# Designing a nanobody against inorganic triphosphatase

The target is inorganic triphosphatase from Acetivibrio thermocellus.

Target sequence: MGKEIEKKFIVSGDAYKSLAKGVLYRQGYIFFDKDKSVRVRVFNDKGYLTVKGTSTGISRLEYEYEIPVGEANEILEYLCEKPVIEKLRYKFQFEGFTWEVDEFLGENEGLVIAEIELPDENAVFKKPDWIGREVTGDPRYLNSNLVKNPYKNFKE

Starting nanobody, numbered sequentially along the chain: QVQLVESGGALVQPGGSLRLSCAASGFTFGLHKMRWYRQAPGKEREWVAGIDSEDGFTSYEDSVKGRFTISRDDARNTVYLQMNSLKPEDTAVYYCAKVQDSDSYVRNLYWGQGTQVTVSS

Backbone model:
């Protein structure tokens, strides 16, 4: 059984903006709890509806549908929990690995998270200078939790 | 149930080309990240190439960069690996993989059956 490892880091500065074009993502939750979620997302002029299990035992249940982008935007505006998550996503390869940088907007403005995709936990990789502390596994940085407690409310 | 079926593996001479295909079923193909891996005899399975769902972003292991091209056809639920300028070191069983969508930092891979590629003179 193979695995893919995702490590998360806080980012400082704006150097990542020269490495890729940012793609706007908007996403929101019609409903979520410890067991399941109903999510709508818009990016690249396409809308998606996702229903998935989130608790142990049902986390493999996932149903995703492309939906009309106009309807997705209406759901985000009128039917999702507020605030919706808005972010610019930048993707690029650096020193043999794929990086994904999310620059959050709106209620989460100021938060920039980098993720690296690794073949295993022990993979050796180089970090760009603008990569800060590792926050892998910190639940505060999950998109659903950023709806409940936006970055602007993080305690210093 | 996730099913991935690779095909297109063959015996070819050095410098030759092959196109591998992976037919997918049992999940919403267009919304999932896909990977190609390979495993040479007596070695661990290693990542070769990846393609993302949302923007079609592609990535490659250094030794295949410029020679291999990953692509996807969401209408046919198929991912491809075009392999050019093949070398004996490319000899391996090639596996298609779907990446589990999870909030965990560890994401499981779902494997296909594999297709054999042999590059020899």
């Amino acid at each position: 059984m193979g695995k893919e490892i995702e490590k998360k880091f806080i980012v400082s500065g704006d150097a990542y903006k020269s490495l890729a074009k940012g793609v706007l993502y908007r996403q929101g939750y019609i409903f979520f709890d410890k067991d399941k979620s109903v999510r709508v997302r818009v990016f690249n002029d396409k809308g998606y509806l996702t229903v998935k299990g989130t608790s142990t035992g049902i986390s493999r249940l996932e149903y995703e549908y492309e939906i009309p982008v106009g309807e997705a935007n209406e759901i985000l505006e009128y039917l999702c929990e507020k605030p919706v998550i808005e972010k610019l996503r930048y993707k690029f390869q650096f020193e043999g690995f794929t990086w994904e940088v999310d620059e959050f907007l709106g209620e989460n403005e100021g938060l920039v998270i980098a993720e690296i995709e690794l073949p295993d936990e022990n993979a050796v990789f180089k970090k760009p200078d603008w990569i800060g502390r590792e926050v892998t596994g910190d639940p505060r940085y999950l998109n659903s939790n950023l709806v409940k407690n936006p970055y602007k409310n993080f305690k210093e | 149930q996730v099913q991935l079926v690779e095909s297109g593996g063959a015996l070819v001479q050095p410098g030759g080309s092959l196109r591998l295909s992976c037919a997918a079923s049992g999940f919403t193909f267009g919304l999932h990240k896909m990977r190609w891996y390979r495993q040479a005899p007596g070695k661990e399975r290693e990542w070769v190439a990846g393609i993302d769902s949302e923007d079609g972003f592609t990535s490659y292991e250094d030794s295949v960069k410029g020679r291999f091209t990953i692509s996807r056809d969401d209408a046919r639920n198929t991912v491809y690996l075009q392999m050019n300028s093949l070398k004996p070191e490319d000899t391996a069983v090639y596996y298609c993989a779907k990446v589990q969508d999870s909030d965990s930092y560890v994401r499981n891979l779902y494997w296909g059956q594999g297709t054999q590629v042999t590059v020899s003179s």

Binding was never measured, so every structure and effect described here is a computed prediction.

## The binder's three loops

Problem: In trial 1, what does Glu54Trp + Arg107Tyr do to the starting binder?

Solution: Predicted affinity is lower, so the start remains the working design. In CDR2, Trp54 adds packing against target Val23 and Asn44 but gives up glutamate's salt bridges to target Arg89 and Lys91. In CDR3, Tyr107 replaces a salt bridge to target Glu6 with a hydrogen bond. Losing charge pairs may be the cost, at either site or both.

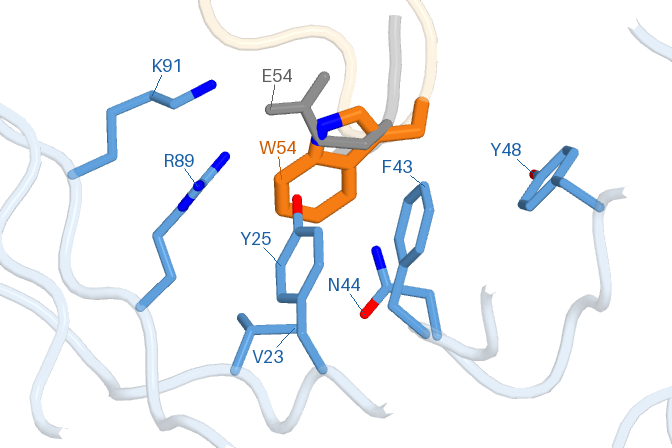
Glu54Trp, with the old side chain gray, the new one orange, and target residues including Tyr25, Arg89 and Lys91 blue. Each close-up shows one of several predicted models, with close polar atoms joined by dashes; the description keeps to bonds found in a majority of the models.

Problem: How does the binder fare with Phe57Leu + Arg107Lys in trial 2?

Solution: The pair gives a predicted gain and enters the working design. Leu57 in CDR2 keeps phenylalanine's contacts with target Lys91, Phe92 and Thr98 and adds Gln93. Lys107 preserves the salt bridge to target Glu6 and the backbone hydrogen bond to target Glu4, and now also packs against Glu4. A closer fit may help, but neither mutation can be credited alone.

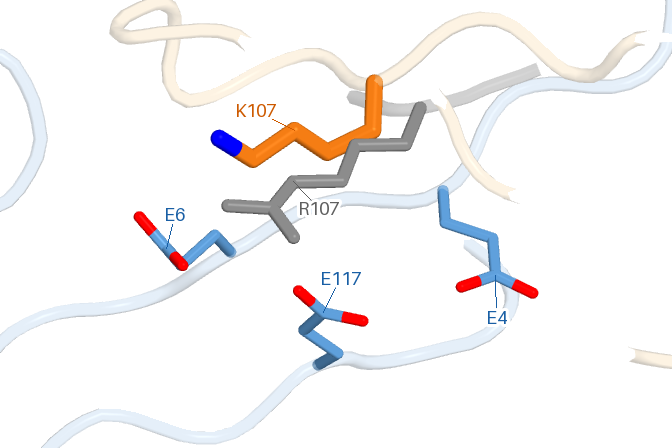
Arg107Lys beside target Glu4, Glu6 and Glu117.

Problem: Trial 3 makes Thr28Ile + Val106Ile. What follows?

Solution: Predicted affinity is slightly higher, and both mutations are kept. In CDR1, Thr28 touches only target Glu64, whereas the larger, nonpolar Ile28 also reaches target Tyr48 and Tyr65. In CDR3, Ile106 rests against target Lys3 as valine does. Extra packing plausibly explains the small step.

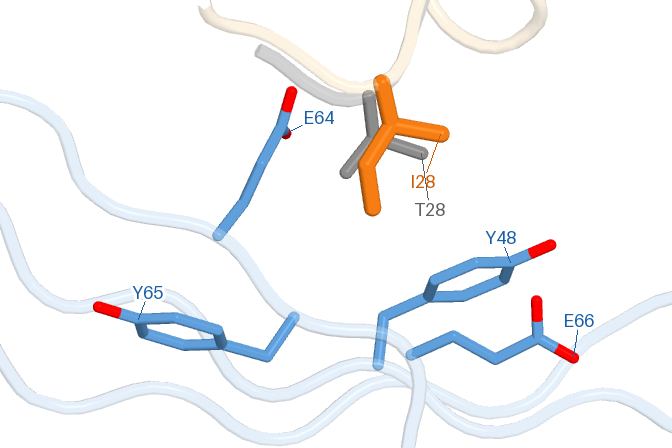
Thr28Ile among target Tyr48, Glu64, Tyr65 and Glu66.

## Around target Ser59 to Glu64

Problem: What is the effect of Gly30Ile + Gln100Asn in trial 4?

Solution: Predicted affinity is about the same, and the working design stands. Binder position 30 in CDR1 makes no lasting contact as either residue. In CDR3, the shorter Asn100 loses glutamine's hydrogen bond to the backbone of target Ser59. The salt bridge from binder Lys98 to target Glu62 also disappears, with no evident net cost.

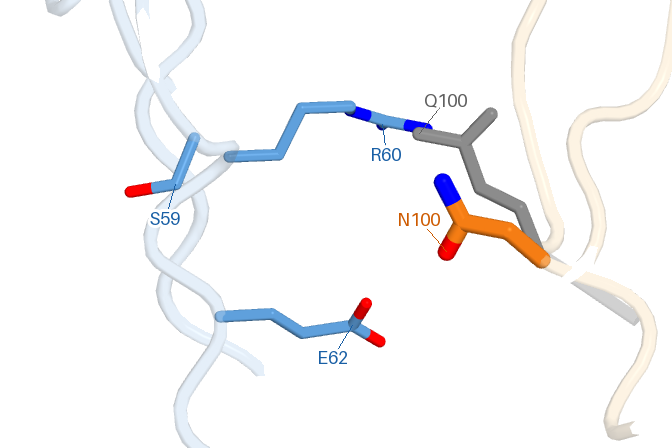
Gln100Asn near target Ser59, Arg60 and Glu62.

Problem: What happens with Asp55Gly + Gln100Asn in trial 5?

Solution: There is no clear predicted gain or loss, so neither is kept. Gly55 in CDR2 gives up aspartate's packing against target Lys91, while binder Asn100 this time holds the hydrogen bond to target Ser59. The Asp55 side chain appears dispensable.

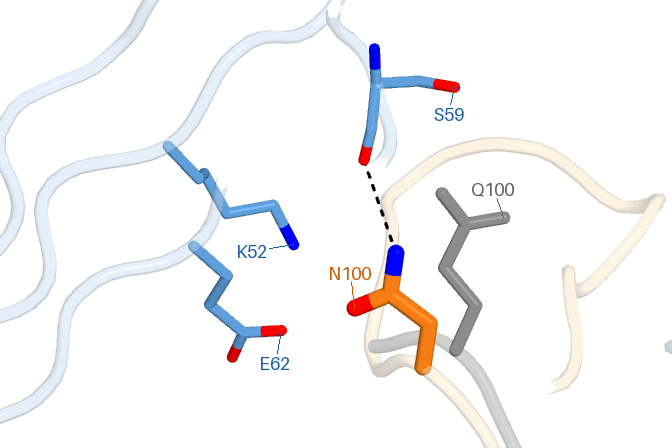
Gln100Asn with target Lys52, Ser59 and Glu62.

Problem: Trial 6 combines Gln100Asn + Asn108Leu, both in CDR3. How does it compare?

Solution: Predicted affinity holds level, and the working design is unchanged. Leu108 packs against target Lys3, which asparagine only grazes, while Asn100 loses the bond to target Ser59. These small changes may cancel, or each may matter little.

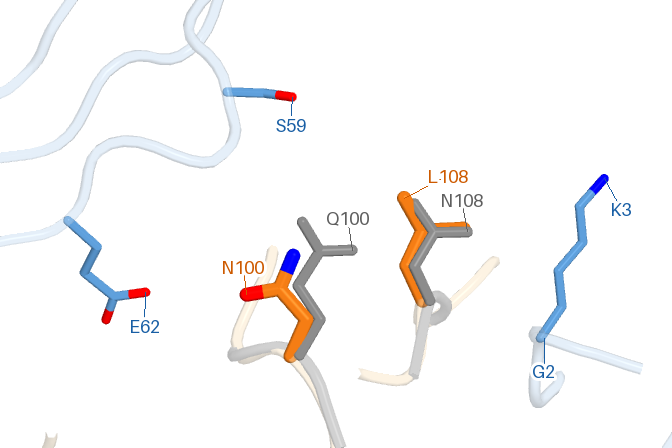
Asn108Leu and Gln100Asn with target Gly2, Lys3, Ser59 and Glu62.

Problem: What does Lys98Asn + Asp103Ile in CDR3 do in trial 7?

Solution: It brings a large predicted loss and is discarded. Lys98 pairs with target Glu62, but Asn98 finds no stable partner. Ile103, like aspartate, only brushes the target, so it may leave a nonpolar side chain exposed. The missing salt bridge is an incomplete explanation, since trial 4 loses it harmlessly, and the contacts do not account for the size of the drop.

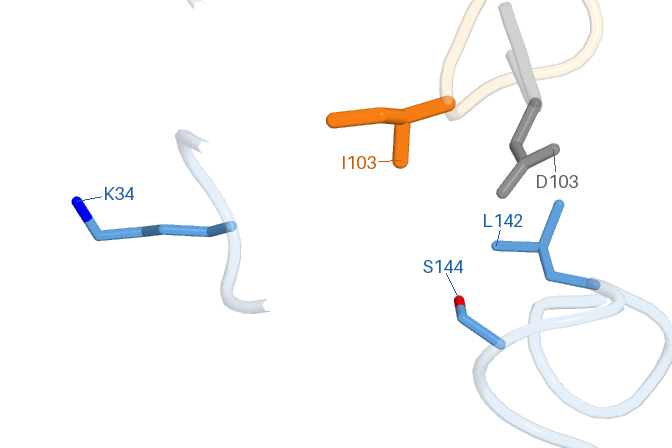
Asp103Ile near target Lys34, Leu142 and Ser144.

Problem: In trial 8, where does Ile28Thr + Gln100Leu leave the binder?

Solution: Predicted affinity hardly moves, and the pair is set aside. Thr28 hydrogen-bonds to the backbone of target Glu64 but loses isoleucine's contacts with target Tyr48 and Tyr65. Leu100 exchanges the bond to target Ser59 for packing against target Arg60, which might offset that.

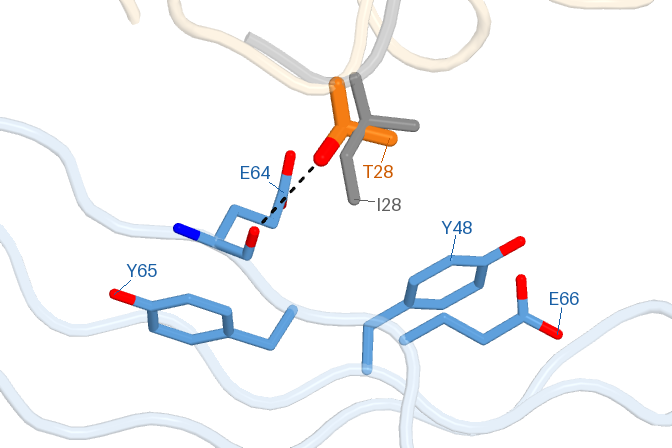
Ile28Thr beside target Tyr48, Glu64 and Tyr65.

Problem: Trial 9 introduces Asp101Glu + Asp103Tyr in CDR3. What is the result?

Solution: The prediction is essentially unchanged, so neither is carried forward. Glu101 repeats aspartate's salt bridge to target Arg39 and stays near the like-charged target Glu62. Tyr103 reaches further than aspartate, hydrogen-bonding to target Ser37 and touching target Thr54, while binder Lys98 loses its salt bridge. New contacts need not yield a net predicted gain.

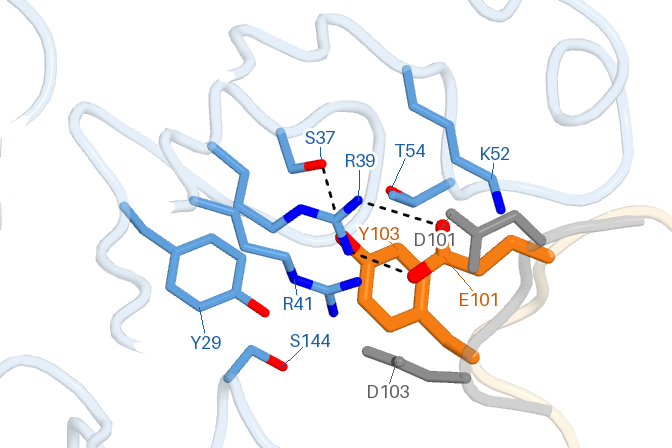
Asp101Glu and Asp103Tyr with target Ser37, Arg39, Lys52 and Thr54.

Problem: How does Ile28His + Tyr110Trp perform in trial 10?

Solution: Predicted affinity is similar, and the working design stays. His28 bonds to the backbone of target Glu64 but lacks isoleucine's packing against the target tyrosines. In CDR3, Trp110 lies against target Arg60, which Tyr110 only skims. Packing added at one site may balance packing lost at the other.

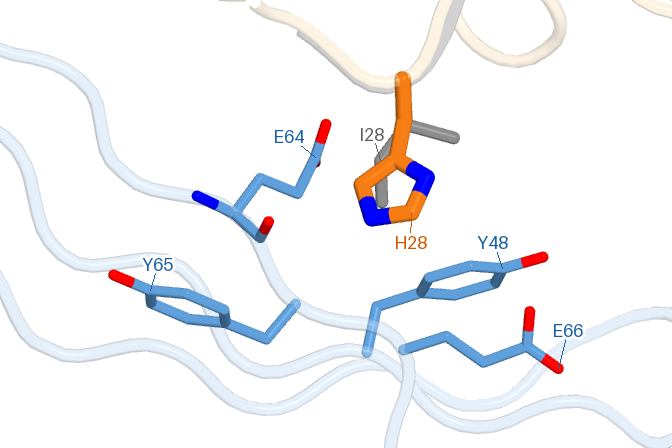
Ile28His near target Tyr48, Glu64 and Tyr65.

## The strands near target Lys91 and the target's N terminus

Problem: What comes of Lys33Arg + Leu57Phe in trial 11?

Solution: The result is a predicted loss, and both are dropped. Arg33 in CDR1 keeps lysine's salt bridges to target Glu100 and Glu117 but brings its positive charge near target Lys91. Phe57 loses leucine's contacts with target Lys91 and Thr98, and binder Asp52 loses its salt bridge to that lysine. Together, the two larger side chains may disturb the fit around target Lys91.

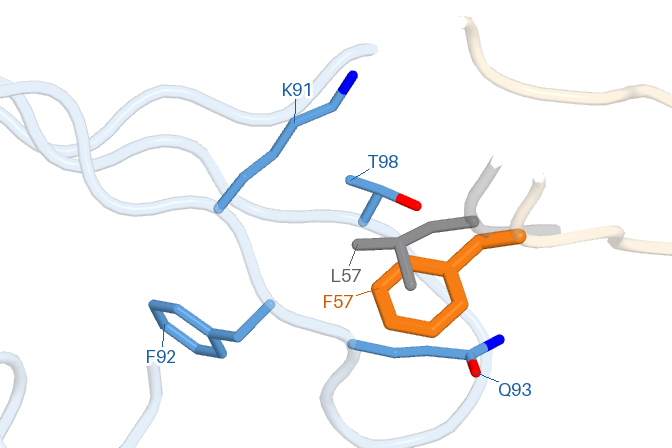
Leu57Phe with target Lys91, Phe92, Gln93 and Thr98.

Problem: Trial 12 pairs Asp55Gly + Asn108Leu. What changes?

Solution: A slight predicted gain makes this the working design. Gly55 again gives up contact with target Lys91. Leu108 replaces asparagine's glancing contacts with packing against target Met1 and Arg60, and binder Tyr110 gains a hydrogen bond to that arginine's backbone. Each mutation is neutral alongside Gln100Asn, so the benefit may depend on combining them or on retaining binder Gln100.

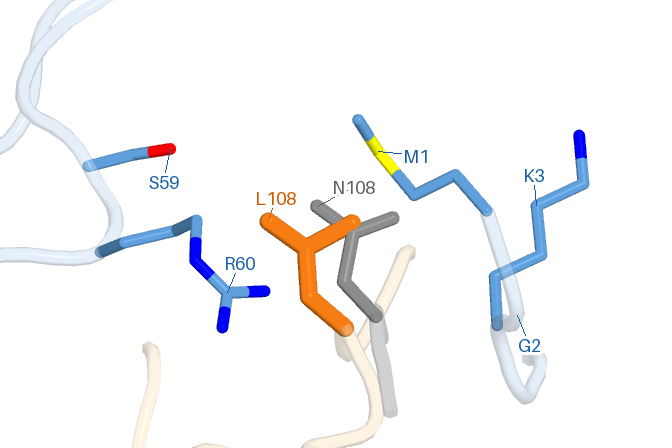
Asn108Leu among target Met1, Gly2, Lys3 and Arg60.

Problem: In trial 13, what does Leu57Phe + Lys107Arg do?

Solution: Predicted affinity stays about even, so Leu57 and Lys107 remain. Phe57 touches the same target residues as leucine, and Arg107 keeps the bonds to target Glu4 and Glu6. This reverses trial 2 without reversing its predicted gain, which suggests that the preference depends on the rest of the binder. New salt bridges from binder Asp101 to target Arg41 and Lys52 may compensate.

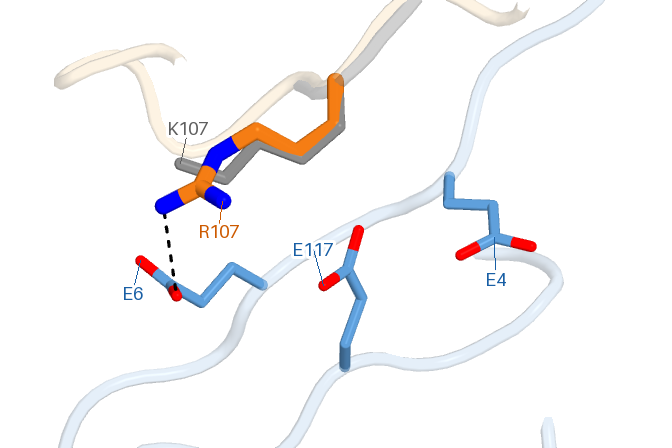
Lys107Arg beside target Glu4, Glu6 and Glu117.

Problem: How does the binder respond to Lys98His + Tyr105Ala in trial 14?

Solution: Predicted affinity is lower, and the working design is retained. His98 lacks lysine's salt bridge to target Glu62. Ala105 in CDR3 keeps the backbone hydrogen bond to target Glu6 but has no ring to lay against target Thr136 and Gly137. Either loss could contribute.

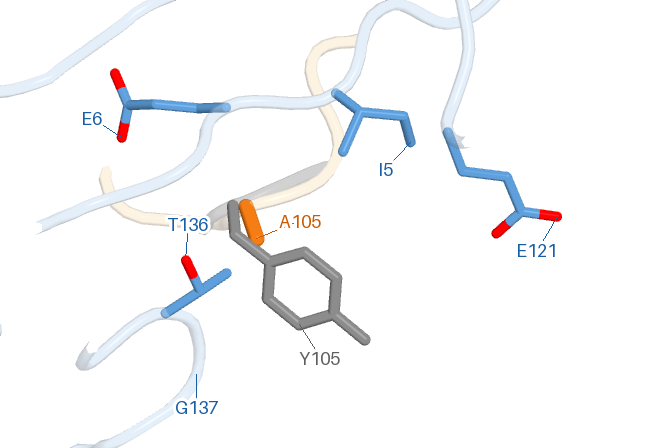
Tyr105Ala near target Glu6, Thr136 and Gly137.

Problem: Trial 15 makes Lys33Arg + Lys107Arg. How does it turn out?

Solution: No appreciable change is predicted, and neither is adopted. Arg33 keeps the salt bridge to target Glu117 but loses the one to target Glu100. Arg107 pairs with target Glu4, Glu115 and Glu117 as well as lysine's partner, Glu6. Extra salt bridges may add little where binder Lys33 and Arg35 already meet much of this acidic patch.

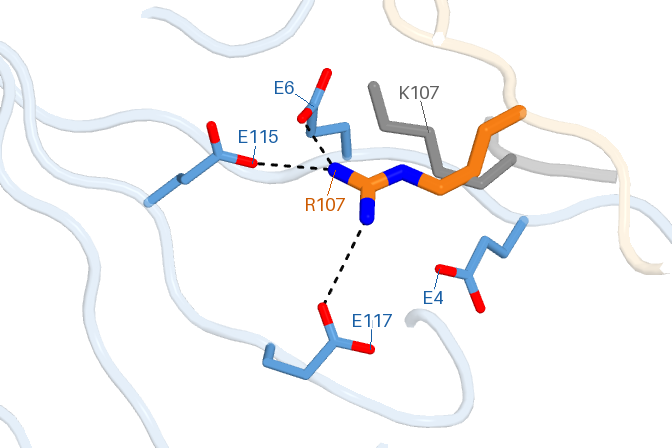
Lys107Arg among target Glu4, Glu6, Glu115 and Glu117.

## The patch around target Phe43

Problem: What is the effect of Leu31Met + Glu54Ile in trial 16?

Solution: This pair gives a predicted loss and is not kept. Met31 in CDR1 retains leucine's contact with target Tyr48 but loses target Phe43. Ile54 touches that phenylalanine but forfeits glutamate's hydrogen bond to target Asn44. Along with trial 1, this suggests that binder position 54 prefers a polar residue, although neither trial isolates it.

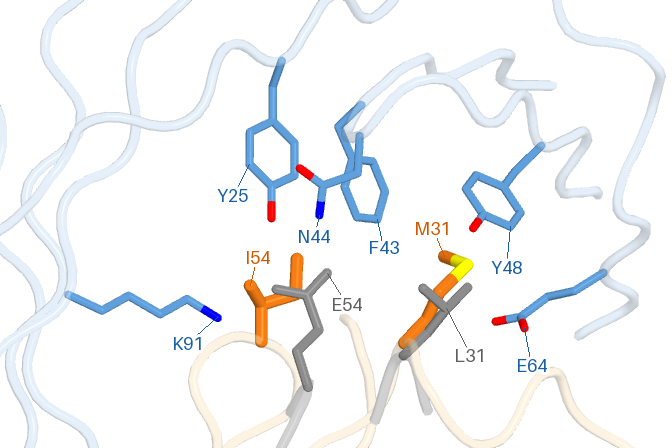
Glu54Ile and Leu31Met with target Phe43, Asn44 and Tyr48.

## The whole interface

The best design comes from trial 12 and carries Thr28Ile + Asp55Gly + Phe57Leu + Val106Ile + Arg107Lys + Asn108Leu. Its predicted affinity is far higher than that of the start, and its interface is modelled with confidence.

Final sequence: QVQLVESGGALVQPGGSLRLSCAASGFIFGLHKMRWYRQAPGKEREWVAGIDSEGGLTSYEDSVKGRFTISRDDARNTVYLQMNSLKPEDTAVYYCAKVQDSDSYIKLLYWGQGTQVTVSS

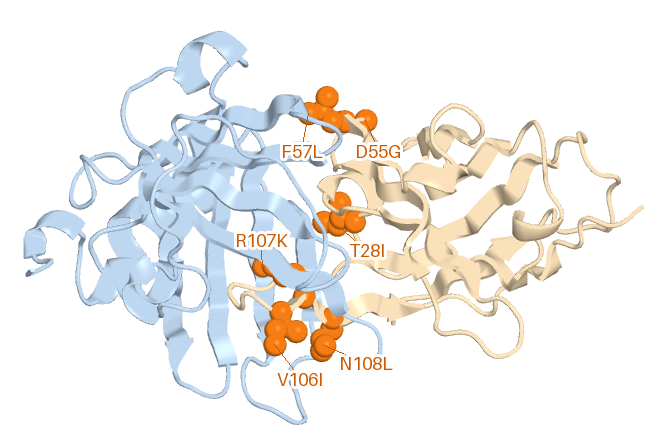
The final complex, with the target pale blue, the binder pale orange and the side chains that differ from the start as orange spheres.

The predictions favor a binder whose CDR3 runs along the target's N-terminal stretch, with the backbones of binder residues 105, 107 and 109 bonded to target Glu6, Glu4 and Gly2. They also favor matched charges. Positive side chains at binder positions 33, 35 and 107 meet target Glu4, Glu6, Glu100 and Glu117, and binder Lys98 faces target Glu62. Acidic residues at binder positions 52 and 101 pair with target Lys91 and Arg39.

Around these, the favored design packs with Ile28, Leu31, Leu57, Ile106, Leu108 and the ring of Tyr105. Binder positions 28, 55 and 100 appear tolerant, and arginine can stand in for Lys107 in some combinations.

Predicted losses accompany hydrophobic replacements for binder Glu54, replacements for Lys98, and Lys33Arg combined with Leu57Phe. Tyrosine at 107, methionine at 31, isoleucine at 103 and alanine at 105 also appear only in losing pairs. All are best avoided, bearing in mind that none of these mutations was tried alone.